# Shaping a nanobody against a BrnT family toxin

The target, a BrnT family toxin from Nitrobacteraceae: MAEDNSDFELLAPNGFEWDDVKSDANLVKHGITFDDASEVFYGPIVIRKSTRNNEERWLAIGISHDRLMSVIFTRRNDLIRIISARRPRPDEKRAYRNASMGRSAQGKD

The starting nanobody: EVQLVESGGGVVQPGGSLRLSCAASGFTISNYFLYWYRQAAGIERELIAAIGPGGGTRYVDSVKGRFTISRDNSENTMYLQMNSLRAEDTGLYYCATLGFSSGSDAVFYWGQGTLVTVSS

Predicted starting complex, target first:
Amino acid sequence: MAEDNSDFELLAPNGFEWDDVKSDANLVKHGITFDDASEVFYGPIVIRKSTRNNEERWLAIGISHDRLMSVIFTRRNDLIRIISARRPRPDEKRAYRNASMGRSAQGKD
Amino acid sequence: EVQLVESGGGVVQPGGSLRLSCAASGFTISNYFLYWYRQAAGIERELIAAIGPGGGTRYVDSVKGRFTISRDNSENTMYLQMNSLRAEDTGLYYCATLGFSSGSDAVFYWGQGTLVTVSS
């Protein structure tokens, strides 16, 4: 729980960025370009912290082109930096289905 | 202090129009993803419209062609123009933006909501 609103850091993306070589590799491996992955941010979405090492990372679960996907991203220089995108795991699918949006996974139905 | 305050809700007949406002303070809205959600009684909040920093907009199918999200950077305010309203549009409407709390998961920062009732 946040202590108060003065500690609240808004996600302030001026857009998206990514490594084009990694996007091409992601297309080969998972069938998803990062351009397609960026569309999840414009629809219903579940976002969770995905801590790895000392780097802050996030998991967005949402729809792009009628496909549910999980997008790993970080915030960098007020941009969303897409790191990878893949099919969601079963628990991620459940989290998306159960959410009313705007929170960590909501309770089950 | 970051605040989002919705207004403009009310009672309207089917087919009518209503314009909701979301006044922001504590940050400048021009560079953020901003969202409208609604919540009908007995169901979960649903995203209905989004606007990105570059002005791109997205809508869920049930509101496409009837609702328009926009923002006025000089007033630091986002709007939702709702036309051709239907009974199923009844609910509490929230504006939201994404934020990161110190040391915690990403969360939506929400307003308190404004009630829209569509009835004969």

In the starting model, the binder's CDR1 and CDR2 loops gathered around an aromatic patch formed by target Phe16, Phe41 and Tyr42. CDR3 ran along the target's N-terminal segment and reached its strand residues Ile47 and Trp58. Numbering is sequential along each chain and follows no antibody scheme.

All structures here were computed, so every effect on binding is a prediction rather than a measurement.

## CDR1 and its CDR2 neighbor

With Tyr32Val, the predicted association of the nanobody with the toxin improved. In CDR1, the tyrosine had rested against target Leu10, Leu11 and Ala12, whereas valine kept no consistent contact. The binder shifted, giving up contacts with target Leu10 and Pro13, and its Phe33 reached target Ile80. Removing the large ring may have let its neighbor settle further into the hydrophobic patch. This variant became the working design.

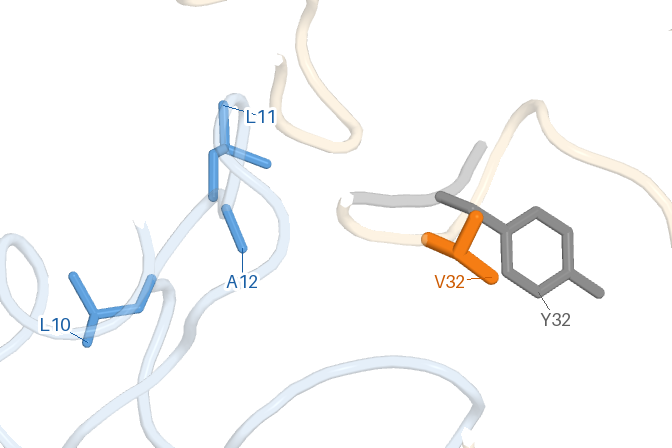
Tyr32Val beside target Leu10, Leu11 and Ala12, with the old side chain gray, the new one orange and target residues blue. These views use one predicted model apiece and draw its polar contacts as dashes; a bond that most other predictions lack is treated as absent in the text.

Introducing Tyr35Gly and Gly54Arg brought a steep decline in predicted binding, and the pair was dropped. Binder Tyr35 had hydrogen-bonded to the backbone of target Phe41, while Gly54 in CDR2 grazed target Pro13 and Asn14. The variant could not be placed reliably. Either losing the hydrogen bond or crowding the loop with arginine could have been responsible.

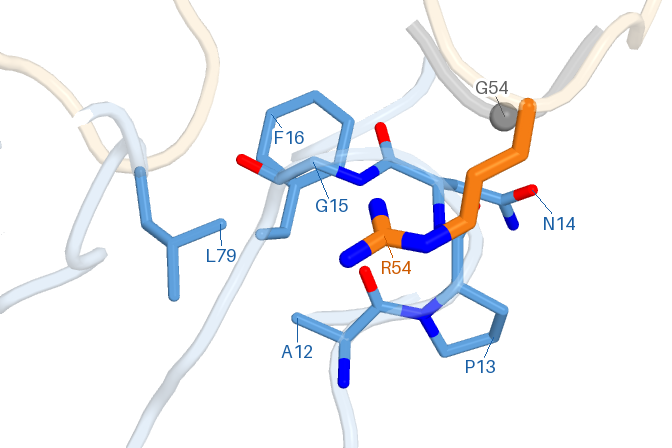
Gly54Arg laid onto the earlier design's pose, near target Pro13, Asn14, Gly15 and Phe16.

## CDR3 and the hydrophobic surfaces

Ala106Pro and Val107Phe, placed together in the working design, shifted modeled binding favorably. In CDR3, proline lay against target Ile47 and Trp58 just as alanine had, and phenylalanine brushed target Asp109 where valine had no regular partner. Proline may have stiffened the loop in a useful shape, but the contacts changed little and neither substitution was tested alone. Both were carried forward.

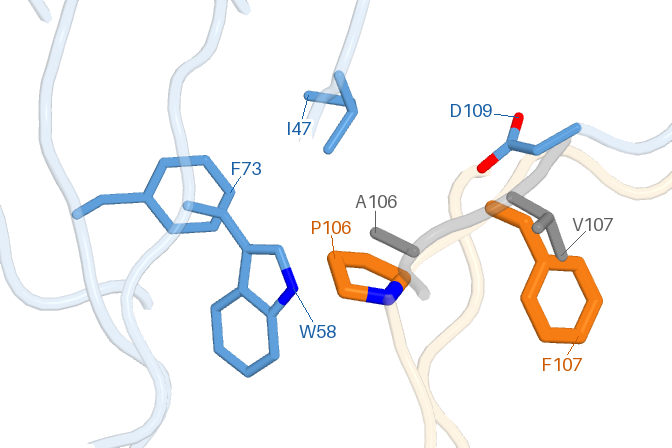
Ala106Pro and Val107Phe with target Ile47, Trp58, Phe73 and Asp109.

When Phe33Met was applied to the binder, predicted binding went down. The CDR1 ring had nestled among target Phe16, Phe41, Tyr42 and Ile80. Methionine, in a shifted pose, retained only Phe41 and Tyr42. A flexible chain probably filled this aromatic site less completely than a broad, flat ring, and phenylalanine stayed.

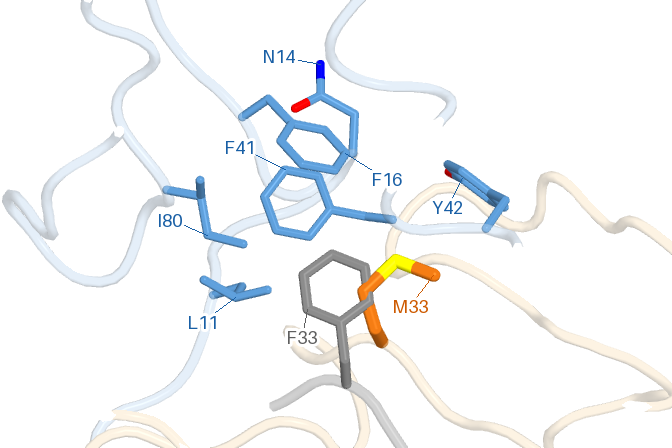
Phe33Met among target Phe16, Phe41, Tyr42 and Ile80.

Against the working design, Pro106Phe lost on predicted binding and was set aside. The larger residue kept target Trp58 but traded Ile47 for Phe73 and Arg75. The binder moved toward target Leu10, Ala12 and Asn14, while its Phe33 lost target Ile80 and its Phe100 lost target Phe73. The added ring seems to have made room for itself at the expense of existing hydrophobic contacts.

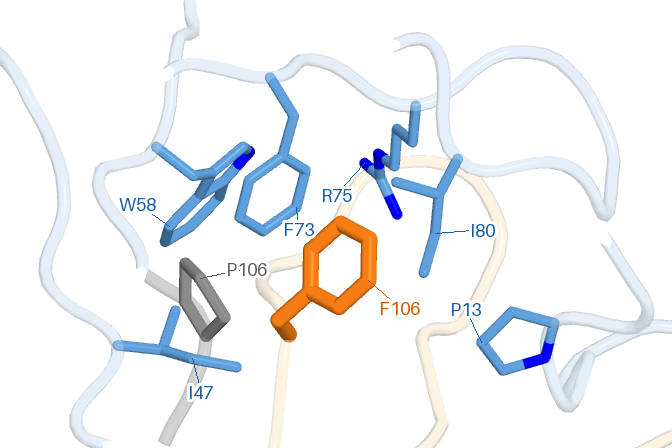
Pro106Phe with target Ile47, Trp58, Phe73 and Arg75.

## The aromatic patch and nearby loops

With Pro53Asn and Phe107Trp, the modeled association deteriorated sharply, and neither was kept. Pro53 in CDR2 had sat against target Gly15, while binder Phe107 only skimmed target Asp109. No dependable pose emerged to show what replaced those contacts. Losing proline's backbone constraint was one plausible cause, though the bulkier tryptophan could also have contributed.

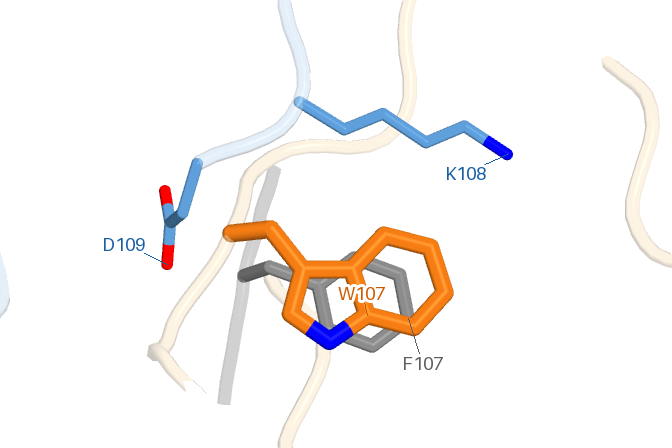
Phe107Trp laid onto the earlier design's pose, beside target Lys108 and Asp109.

Introducing Phe33Arg produced a large decline in expected binding, so the working design stood. The model gave no trustworthy placement for this variant. The substitution put a charge where a ring had met target Phe16, Phe41, Tyr42 and Ile80, and stripping water from arginine in such nonpolar surroundings would probably be costly.

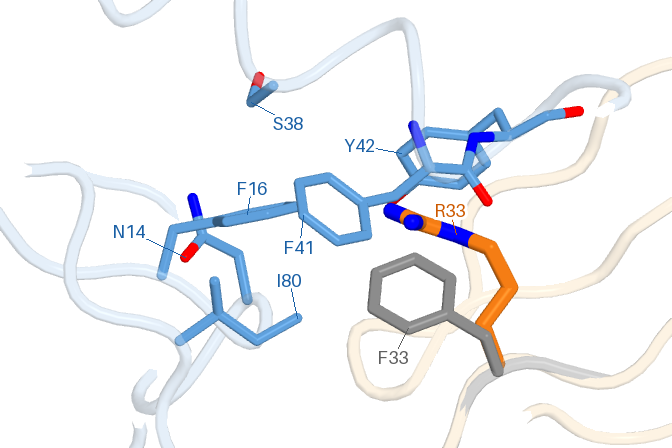
Phe33Arg laid onto the earlier design's pose, among target Phe16, Phe41, Tyr42 and Ile80.

Gly54Thr, placed in the working design, shifted predicted binding unfavorably and was discarded. Glycine's light touch on target Pro13 and Asn14 gave way to an equally light touch on target Tyr42 as the binder moved. Glycine takes little room and allows unusual backbone angles, either of which this CDR2 loop may have needed.

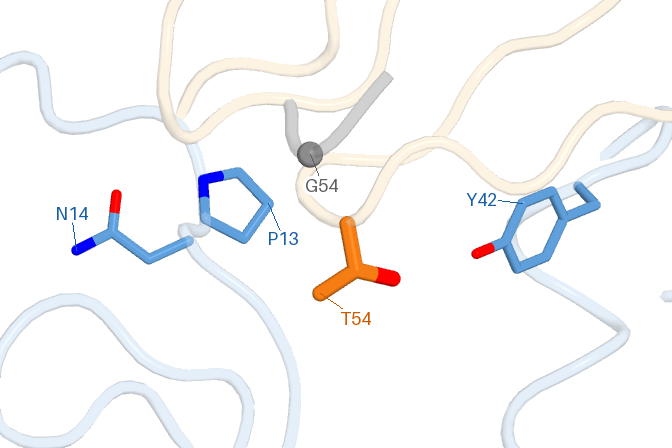
Gly54Thr with target Pro13, Asn14 and Tyr42.

When Phe33Ile and Gly56Ala were applied, computed binding went down, and both were left behind. The pose changed, with isoleucine holding target Phe16, Phe41 and Tyr42 but missing Ile80. In CDR2, alanine grazed target Tyr42 much as glycine had. Isoleucine's shorter reach was a reasonable suspect, although the pairing left its share uncertain.

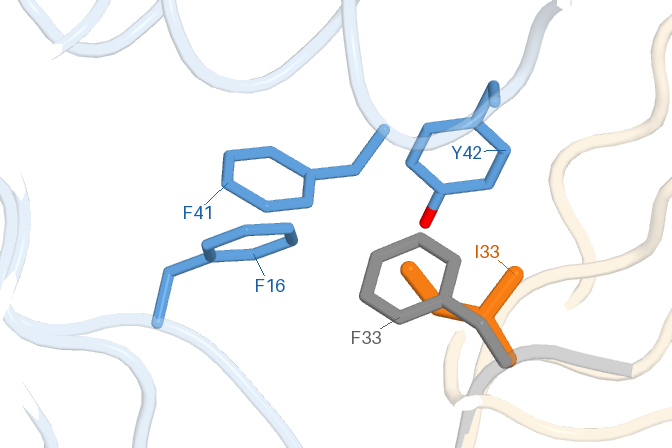
Phe33Ile with target Phe16, Phe41 and Tyr42, the old binder laid onto the new pose.

## CDR3 at the strands, CDR2 at the target loop

Compared with the working design, Phe100Val lost on modeled binding and was rejected. This CDR3 ring had begun near the target's N-terminal segment, but by now lay against target Phe73, Arg75 and Ile80. Valine instead met target Glu9 and formed a backbone hydrogen bond with it. The binder shifted toward target Phe8 and Leu10, and its Phe33 lost target Ile80. The new contacts apparently could not repay the loss of aromatic packing.

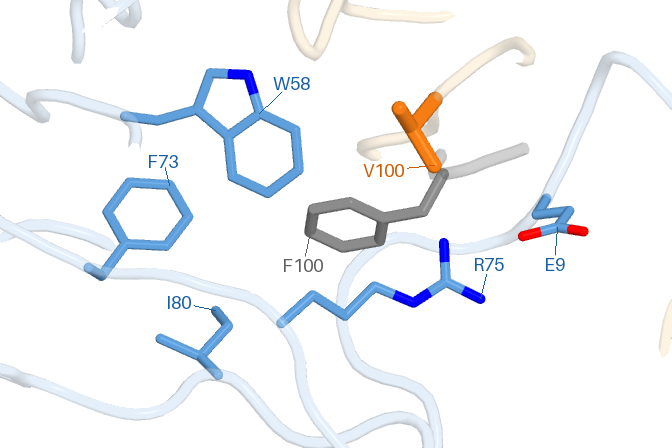
Phe100Val with target Glu9, Phe73, Arg75 and Ile80.

With Gly54Leu and Phe100Ile, the predicted association weakened, leaving the working design unchanged. In an altered pose, leucine leaned on target Asn14 and Gly15, a fuller contact than glycine had made. Isoleucine kept target Arg75 but lost Phe73 and Ile80. Single substitutions at both positions had already fared poorly, so either change might have hurt.

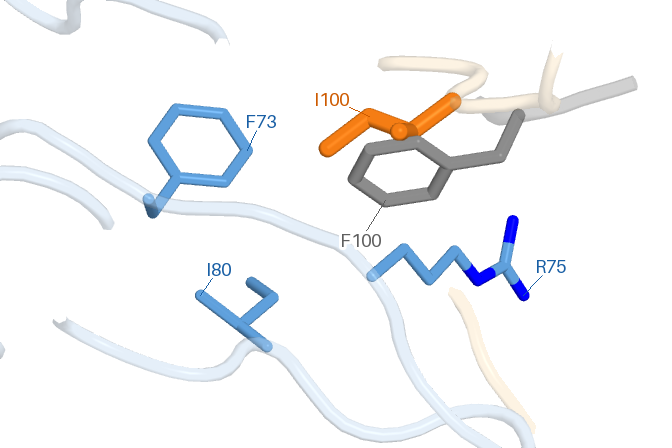
Phe100Ile beside target Phe73, Arg75 and Ile80.

Introducing Pro53Asp gave a severe decline in computed binding, and proline was retained. Its compact ring had rested on target Gly15, whereas the aspartate variant found no reliable pose. Aspartate both frees the backbone and adds a charge, with no obvious partner in that target loop. A looser CDR2 would also fit the earlier variant containing Pro53Asn.

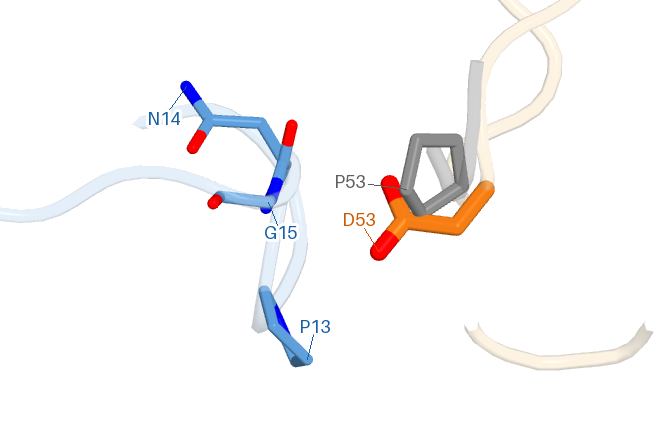
Pro53Asp laid onto the earlier design's pose, near target Pro13, Asn14 and Gly15.

Asp105Gln, placed in the working design, shifted predicted binding favorably and was adopted. The CDR3 aspartate had formed a salt bridge with target Lys49. Glutamine lay against target Trp58 instead, and binder Trp110 in the framework gained contact with target Arg103. Exposed salt bridges often contribute little because water competes for both charges, and a neutral amide may have been easier to seat beside tryptophan.

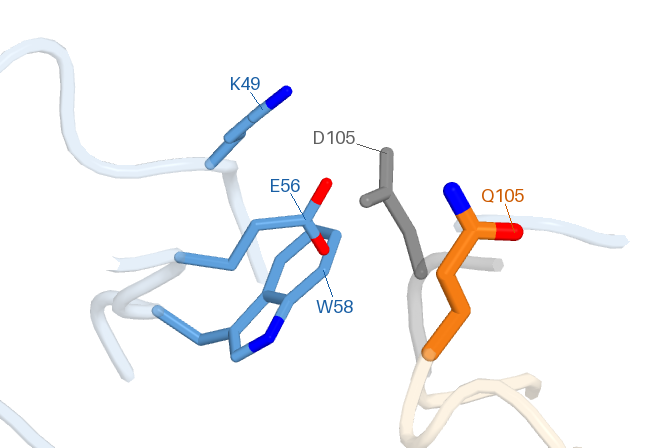
Asp105Gln with target Lys49, Glu56 and Trp58.

## The target's C-terminal tail and the binder's CDR1

Against this updated working design, Phe107Arg lost on expected binding and was not kept. Phenylalanine now had no persistent contact, and arginine merely brushed target Lys108. Yet the binder shifted toward target Leu10 and Ala12, separating its Phe33 from target Ile80 and its Trp110 from target Arg103. Repulsion from the lysine was possible, but the local contacts explained little.

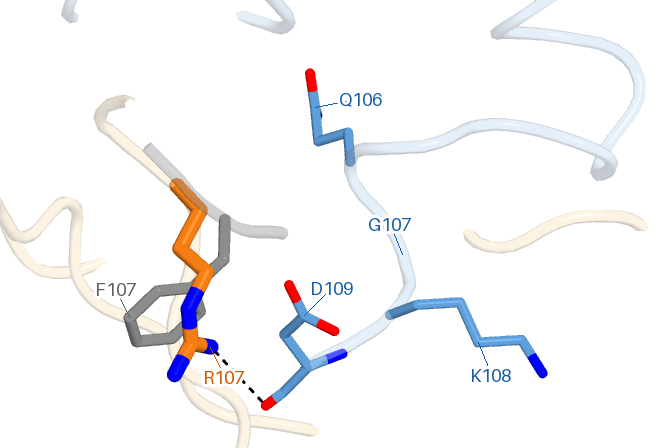
Phe107Arg near target Gln106, Gly107, Lys108 and Asp109.

Tyr35Asn with Tyr109Phe made the modeled association far weaker, and the pair was dropped. Binder Tyr35 had bonded to the backbone of target Phe41 and pressed against Tyr42, while Tyr109 in CDR3 lightly touched target Gly107, Lys108 and Asp109. The variant's placement was unresolved. Asparagine may have been too short to preserve the hydrogen bond, though neither substitution was isolated.

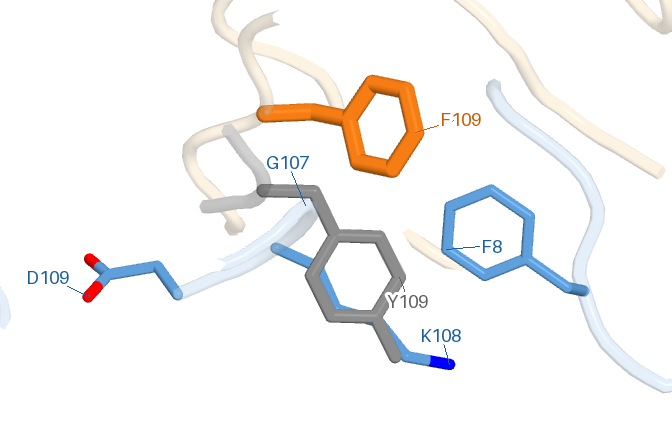
Tyr109Phe laid onto the earlier design's pose, near target Gly107, Lys108 and Asp109.

Introducing Asn31Gln and Phe108His brought a large decline in predicted binding, so neither advanced. In CDR1, position 31 kept a glancing contact with target Asp78 but lost Arg75. In CDR3, position 108 still grazed target Gln106 but lost Ala105. The pose moved, and binder Trp110 exchanged target Arg103 for Ala105. These modest changes did not account for so large an effect.

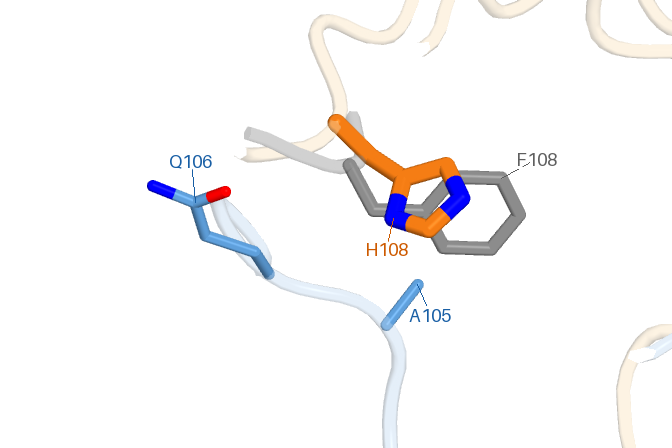
Phe108His beside target Ala105 and Gln106.

## The whole interface

The best design combined Tyr32Val, Asp105Gln, Ala106Pro and Val107Phe. It was predicted to bind far better than the starting nanobody, and its interface was modeled with confidence.

Its sequence: EVQLVESGGGVVQPGGSLRLSCAASGFTISNVFLYWYRQAAGIERELIAAIGPGGGTRYVDSVKGRFTISRDNSENTMYLQMNSLRAEDTGLYYCATLGFSSGSQPFFYWGQGTLVTVSS

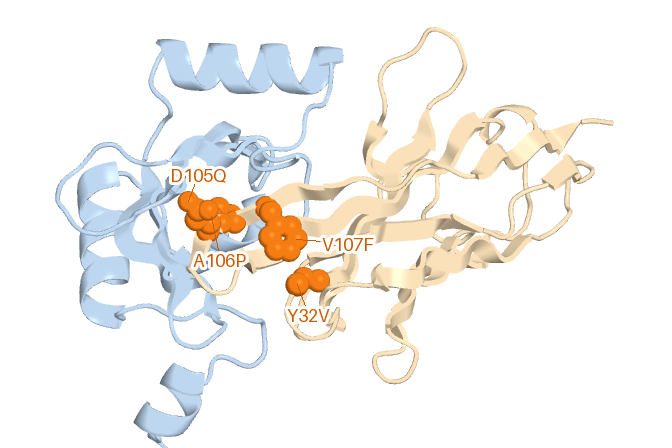
The final complex, with the target pale blue, the binder pale orange and side chains that differ from the start as orange spheres.

The predictions favored aromatic anchors: binder Phe33 against target Phe16, Phe41, Tyr42 and Ile80, and binder Phe100 against target Phe73, Arg75 and Ile80. Binder Tyr35 supplied a hydrogen bond to the backbone of target Phe41 and looked worth preserving, although it was only changed alongside other residues. Binder Arg58, with its salt bridge to target Glu39, and the nonpolar Leu47, Ala50 and Leu98 also lined the interface but went untested.

Around these anchors, the models preferred a binder with valine over tyrosine at 32, proline at 53, glycine at 54 and neutral glutamine over aspartate at 105. Binder Pro106, seated on target Ile47 and Trp58, was favored together with Phe107.

The predictions argued against aliphatic replacements for the binder's rings at 33 and 100, arginine at 33 or 107, aspartate at 53, and extra bulk at 54 or 106. New contacts alone were a poor guide: several variants picked up the target's N-terminal segment while pulling binder Phe33 away from target Ile80, and each was predicted to bind less well.